# Shaping a minibinder against Msr2443

A tyrosine stands out on one helix of the Msr2443 protein, offering both a broad ring for nonpolar contact and a hydroxyl for hydrogen bonding. Leucine and methionine side chains lie nearby, and polar loops border the site.

Target sequence: MVSEPTVADATNRIYESLQADNADLDAHIATLKAALAREGLKQAVFDPARLAQNNRSGRKLMQAYFRQRGVTVKYSAS

Starting minibinder, 70 residues: SLRAFIALALRELDEEDKEVVRGMSEQEKQGFLTMYGFYKANNKGKSDKELLRMALVEVKKVMKEKAANS

The two are predicted to dock like this:
């Protein structure tokens, strides 16, 4: 139970990866995908202020990259 | 830096792809760098030219989808 990352855990690991030149990003996306399935969620929500590249094109490309790996990304408004 | 990245792209890409890069807005160029960074970190056996081509394909798709949905 405690050994399985939550969506929140996987999301935080992705923020950390983005700040560390995308280190292990694909592995963290796979972890997020598994967590979304376990929690019955259809999409991951990220805070755009916490992204390493917070501009419209960067956000769209991040969505495309994650989508290729089976994860739908949305960005919070606040 | 973005300038250094674009210089790399214009050096490594063929002429057709160079024209796509030259036509990008600043925001689109930043997206191109972002996508290259994703691929570079997670495709360690690939050349810069190959990584650039992969990233450019995705940037073109996003640009095309945006235009179609406008």
């Amino acid at each position: 139970m405690v050994s399985e990352p939550t969506v929140a855990d996987a999301t935080n690991r992705i923020y950390e990866s983005l700040q560390a030149d995308n280190a292990d990003l694909d592995a963290h996306i796979a972890t997020l995908k598994a967590a979304l399935a376990r929690e019955g969620l259809k999409q991951a929500v990220f805070d755009p202020a916490r992204l390493a590249q917070n501009n419209r094109s960067g956000r769209k490309l991040m969505q495309a990259y994650f989508r290729q790996r089976g994860v739908t990304v949305k960005y919070s408004a606040s | 830096s973005l300038r250094a990245f674009i210089a790399l792209a214009l050096r490594e890409l063929d002429e057709e792809d160079k024209e796509v890069v030259r036509g990008m807005s600043e925001q689109e160029k930043q997206g191109f760098l972002t996508m290259y960074g994703f691929y570079k970190a997670n495709n360690k056996g690939k050349s810069d030219k190959e990584l650039l081509r992969m990233a450019l394909v995705e940037v073109k798709k996003v640009m095309k989808e945006k235009a179609a949905n406008s």

That tyrosine is the target's Y65, and the binder faces the site with its third and fourth helices. All structures here are computed, and the effect of each replacement is inferred from the predicted interface, not measured. Each variant is made from the best design so far, the current lead, and compared with it.

## 1. Position 66

The binder's K66, on helix 4, sits near the like charge of target R56. What comes of K to R at position 66?

The calculation shows essentially no change, and lysine stays. Arginine keeps the positive charge and only grazes target R56 and S57.

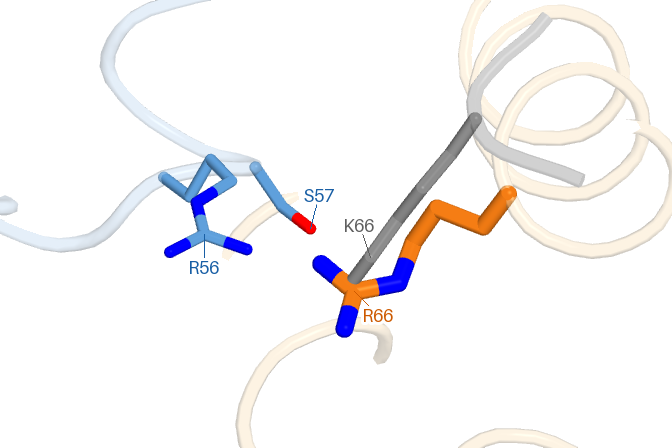
K to R at position 66 near target R56 and S57, with the old side chain gray, the new one orange and target residues blue. The close-ups each come from a single predicted structure, whose polar contacts are dashed; the discussion ignores those that don't recur across predictions.

## 2. Position 28

On helix 3, the binder's E28 just brushes target S57. Does reversing its charge, E to K at position 28, matter?

The predicted effect is neutral, so glutamate remains. Lysine makes the same faint contact, suggesting that neither charge is much engaged.

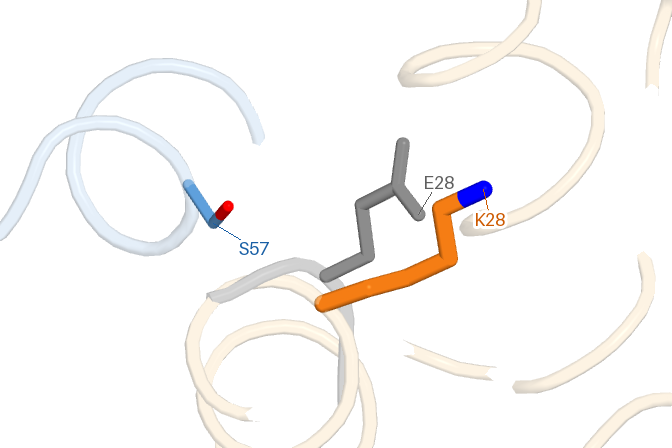
E to K at position 28, beside target S57.

## 3. Position 39

The binder's Y39, on helix 3, rests against target Y65 and hydrogen-bonds to Q68. How does Y to N at position 39 fare?

It is strongly disfavored by the calculation and is dropped. No reliable binding arrangement emerges. Asparagine can form hydrogen bonds, but probably lacks the reach and surface to stand in for the ring.

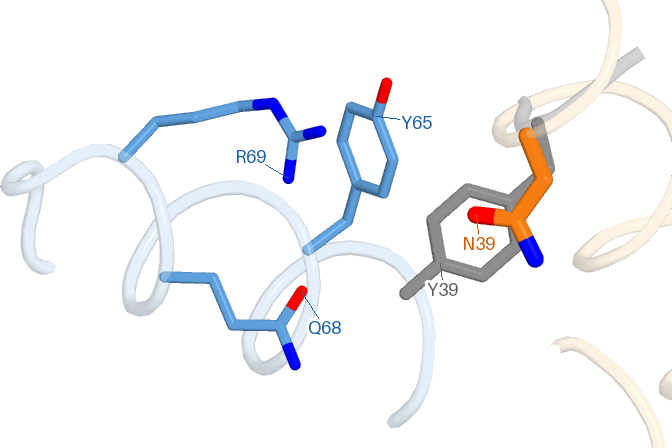
Y to N at position 39, with target Y65, Q68 and R69.

## 4. Position 58

Target Q68 also hydrogen-bonds to the binder's E58 on helix 4. What follows from E to V at position 58?

The prediction hardly moves, and glutamate is kept. Valine gives up the bond and skims target L61, A64 and Q68, while binder N42 gains bonds to the target backbone at N22 and L25. Either the lost bond matters little or the gains offset it.

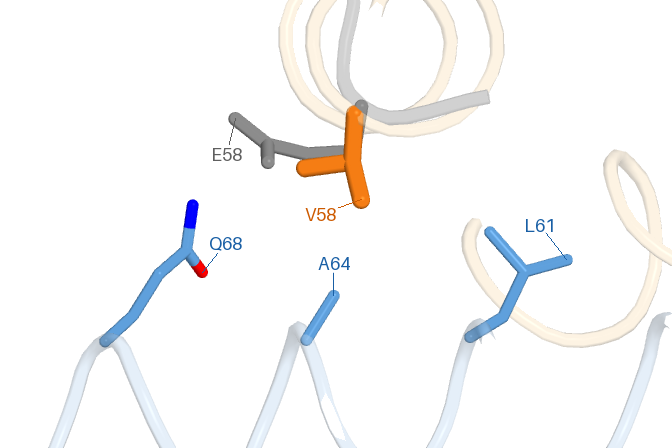
E to V at position 58, facing target L61, A64 and Q68.

## 5. Position 42

The binder's N42, on helix 3, lies against target D26 and bonds to its backbone. What does a longer amide do, with N to Q at position 42?

The calculation has no real preference, so asparagine stays. Glutamine retains those contacts, adds a bond to the backbone of target N22 and meets L25. Extra contacts need not mean a better design.

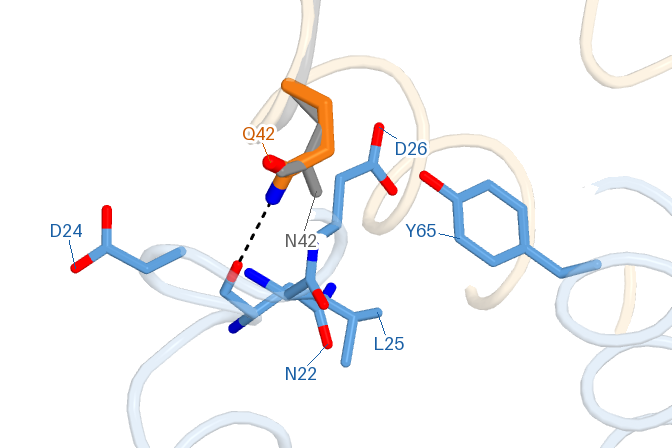
N to Q at position 42, among target N22, L25 and D26.

## 6. Position 34

The binder's T34, on helix 3, scarcely reaches target Q53. What happens with T to L at position 34?

The predicted effect is positive, and this variant becomes the current lead. Leucine settles against target G58, where the lack of a side chain plausibly leaves room for a larger nonpolar group. Binder Q27 gains hydrogen bonds to target Q53, R56 and S57, although binder F38 loses contact with target M62.

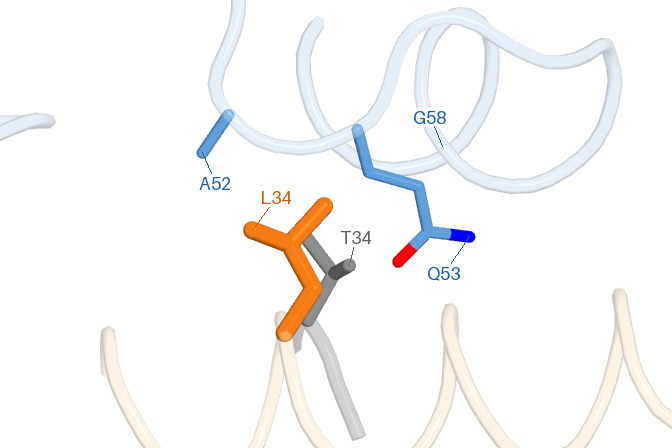
T to L at position 34, near target A52, Q53 and G58.

## 7. Position 38

One turn along, the binder's F38 contacts target L18, N22, L25 and Y65. How does a flexible chain compare with a ring, in F to M at position 38?

Methionine is favored by the calculation and joins L34 in the current lead. It gives up target L18 but reaches M62, keeping the other partners. Binder N42 gains bonds to the target backbone at N22 and L25, while binder Q27 and Q30 each lose a bond. An unbranched chain may simply follow this surface better.

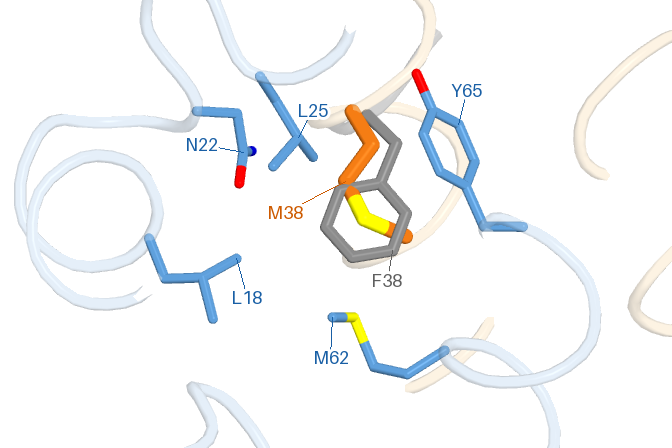
F to M at position 38, among target L18, N22, L25, M62 and Y65.

## 8. Position 65

The binder's E65, on helix 4, forms a salt bridge with target K60. Does shortening it, E to D at position 65, make a difference?

No appreciable one is predicted, and glutamate remains. Aspartate keeps the bridge, perhaps because the flexible lysine can meet either acid.

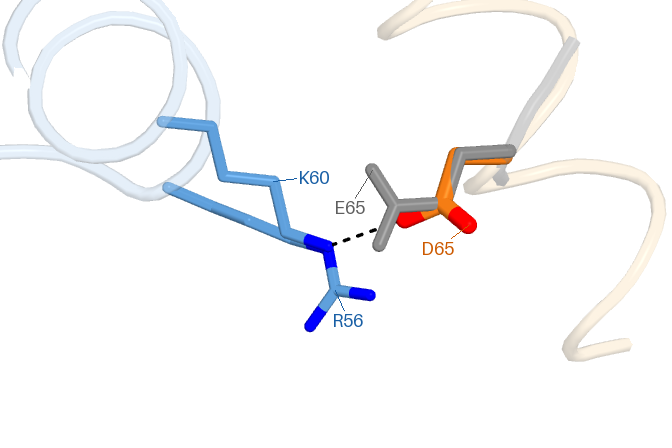
E to D at position 65, with target R56 and K60.

## 9. Position 66

In the current lead, binder K66 lies against target R56. What does K to R at position 66 do in this setting?

The predicted effect is large and positive, and R66 is carried forward. Arginine itself makes only glancing contact with target R56. Binder Q30 gains a bond to target N55 and binder V62 meets target S57, while binder Q27 and N42 shed some contacts. These shifts do not explain so large a gain, but the contrast with the first variant shows that the surrounding sequence matters.

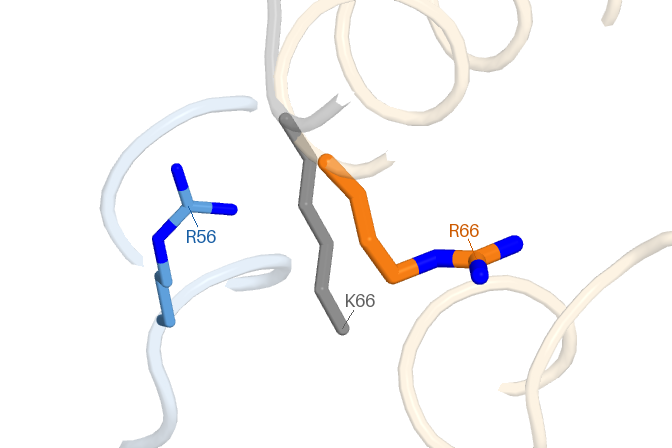
K to R at position 66, beside target R56.

## 10. Position 39

The binder's Y39 still engages target Y65 and Q68. What if a smaller residue carries the hydroxyl, with Y to T at position 39?

The calculation heavily disfavors it, so tyrosine stays. Threonine finds no lasting partner, and binder L34 and M38 both lose target M62. Together with the asparagine variant, this suggests that a short polar group cannot replace the long aromatic one.

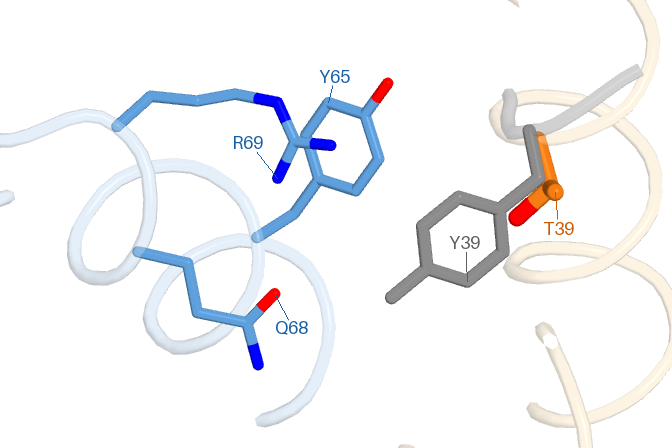
Y to T at position 39, with target Y65, Q68 and R69.

## 11. Position 70

The binder ends in a loop at S70, with no consistent target contact. Does S to Q at position 70 register?

The prediction is about level, and serine is retained. Glutamine finds no stable partner either, presumably because it lies outside the interface.

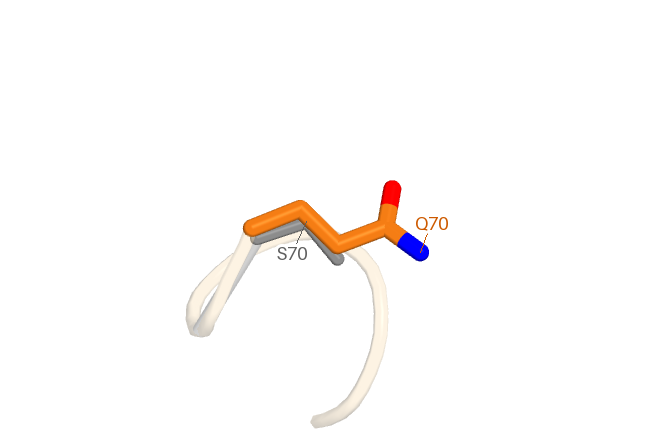
S to Q at position 70, with no target residue close enough to draw.

## 12. Position 30

The binder's Q30, on helix 3, hydrogen-bonds to target N55. What is the effect of Q to S at position 30?

It is neither favored nor disfavored, leaving the current lead in place. Serine loses the bond and merely brushes target Q53, so that bond appears dispensable.

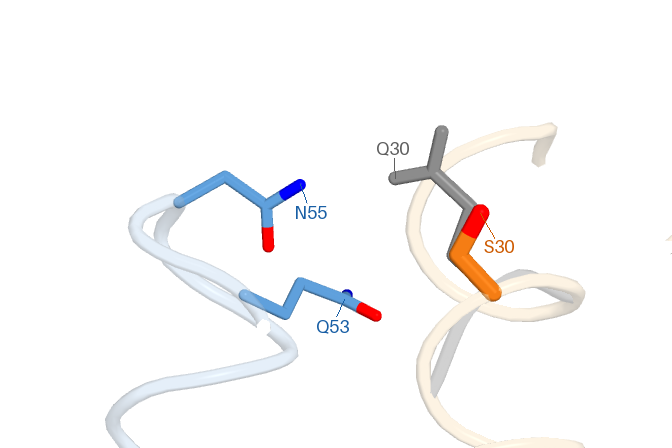
Q to S at position 30, near target Q53 and N55.

## 13. Position 38

The binder's M38 touches target N22, L25, M62 and Y65. With binder R66 now present, how does M to F at position 38 turn out?

The predicted effect is negative, and methionine stays. The ring regains target L18 but misses M62. Binder L34 shifts from target M62 to G58, and binder N42 loses its bonds to target N22 and L25. The rigid ring seems to unsettle its neighbors.

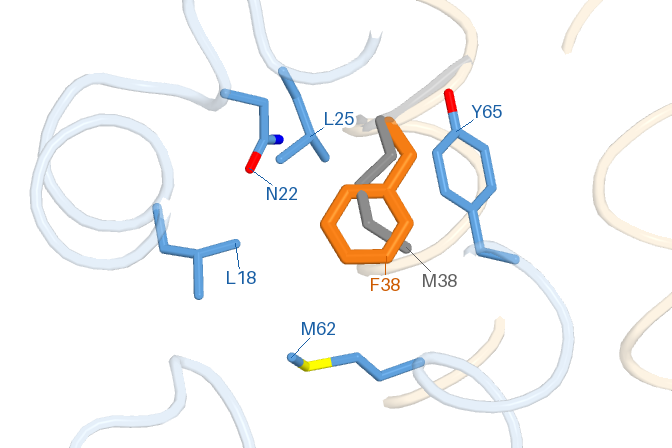
M to F at position 38, among target L18, N22, L25, M62 and Y65.

## 14. Position 30

Binder Q30 bonds to target N55 through a neutral amide. What does a charge bring, with Q to E at position 30?

Little changes in the calculation, and glutamine is kept. Glutamate also bonds to target N55, reinforcing the impression of a tolerant position.

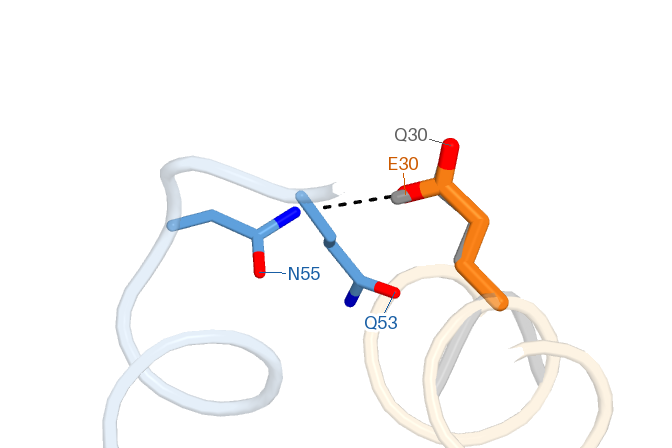
Q to E at position 30, near target Q53 and N55.

## 15. Position 31

The backbone of binder G31, on helix 3, hydrogen-bonds to target Q53. What happens when G to L at position 31 adds nonpolar surface?

The predicted effect is sharply negative, so glycine remains. The binder can no longer be placed with confidence. A likely reason is that the helix passes too close to the target to fit a bulky side chain.

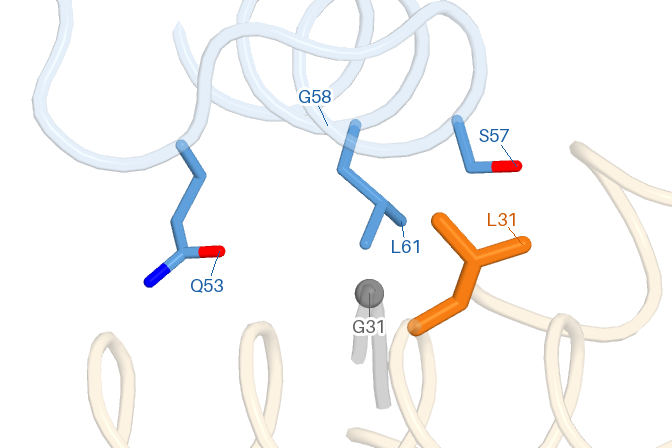
G to L at position 31, with target Q53, S57, G58 and L61.

## 16. Position 42

Binder N42 now bonds to the target backbone at N22, L25 and D26. How does a hydroxyl serve, with N to T at position 42?

Threonine is disfavored by the calculation and is set aside. It still touches target D26 and bonds to Y65, but the backbone bonds disappear. An amide, whether asparagine or glutamine, probably has the reach and geometry that this stretch of backbone needs.

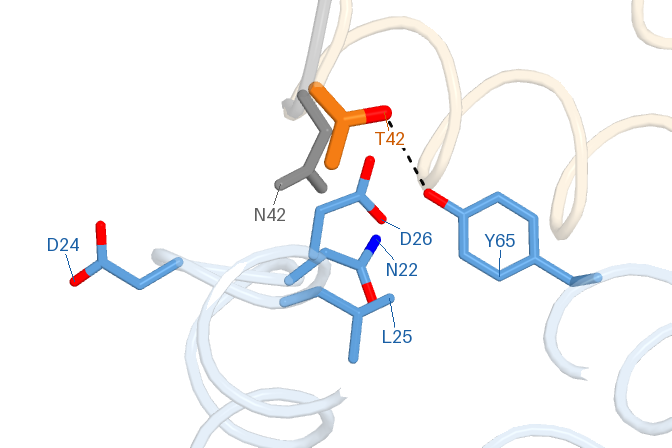
N to T at position 42, among target N22, L25, D26 and Y65.

## 17. Position 38

Binder M38 spans target N22, L25, M62 and Y65. What about a branched chain of similar size, M to L at position 38?

The calculation disfavors it, and methionine holds its place. Leucine touches the same residues, yet binder Q27 loses bonds to target Q53 and S57, and binder G31 loses its bond to Q53. Like phenylalanine, leucine may fit less adaptably and alter how the helix sits.

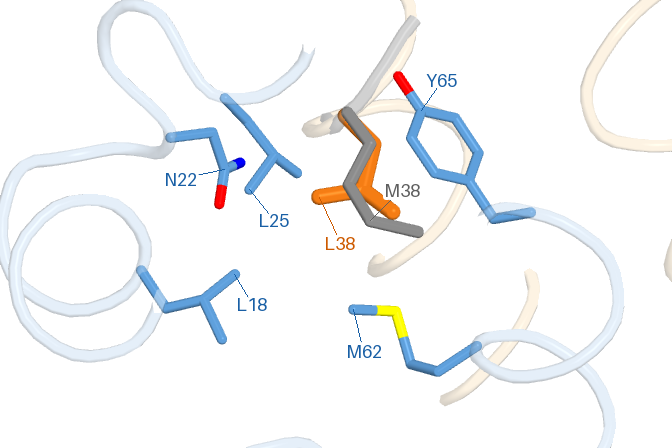
M to L at position 38, among target L18, N22, L25, M62 and Y65.

## 18. Position 41

The binder's A41, on helix 3, nestles against target N22. Does removing its methyl group, A to G at position 41, matter?

The predicted effect is strongly negative, and alanine is retained. Glycine only skims target D21 and N22. Despite some new contacts elsewhere, binder L34 and M38 lose target M62, and binder V62 loses target S57. Both lost packing and glycine's tendency to loosen helices could contribute.

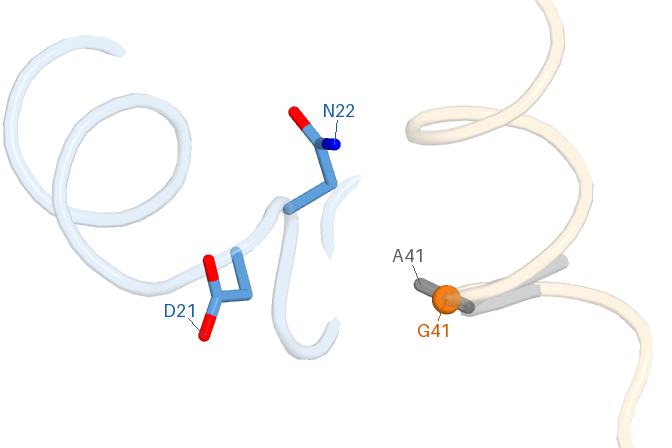
A to G at position 41, beside target D21 and N22.

## 19. Position 27

Binder Q27, on helix 3, lies against target N55, bonds to the backbone of R56 and S57, and uses its own backbone to bond to Q53. What results from Q to T at position 27?

This replacement is disfavored by a wide margin, so glutamine stays. Threonine preserves the contacts with target Q53 and N55 but loses the bonds to R56 and S57, probably because it is too short.

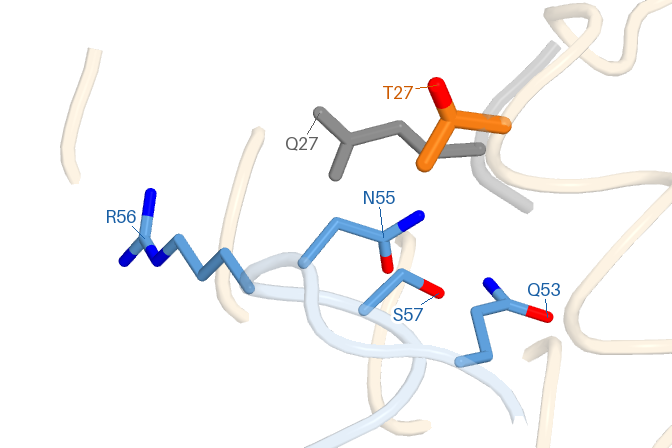
Q to T at position 27, with target Q53, N55, R56 and S57.

## What this target wants

The best design is variant 9, combining T to L at position 34, F to M at position 38 and K to R at position 66. The calculation strongly favors it over the start and models its interface with confidence.

Final sequence: SLRAFIALALRELDEEDKEVVRGMSEQEKQGFLLMYGMYKANNKGKSDKELLRMALVEVKKVMKERAANS

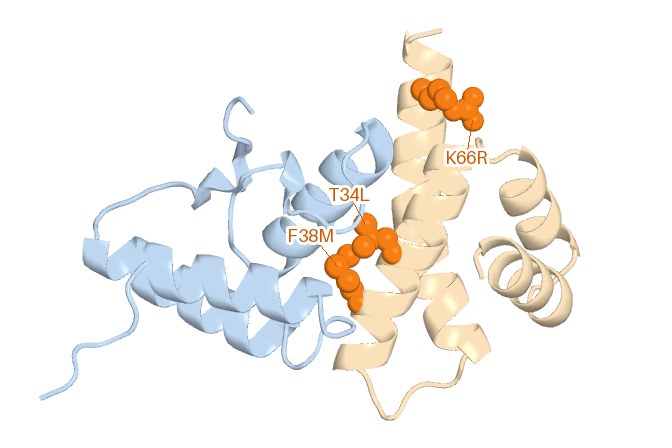
The final complex, with the target pale blue, the binder pale orange and the changed side chains L34, M38 and R66 as orange spheres.

The predictions favor a binder whose third helix covers the target's nonpolar patch, with leucine at 34 against M62, flexible methionine at 38 across L25, M62 and Y65, and tyrosine at 39 reaching Y65 and Q68. On either side, they favor amides at binder positions 27 and 42 that bond to the target backbone, along with glycine at 31 and alanine at 41.

On helix 4, arginine at 66 is favored once L34 and M38 are present, for reasons the contacts leave unclear. Binder M35, V59 and V62 cover target L61, though no variant tests them. Binder positions 28, 30, 58, 65 and 70 tolerate the replacements tried. The predictions argue against short polar residues at 39, bulk at 31, glycine at 41, threonine at 27 or 42, and phenylalanine or leucine at 38.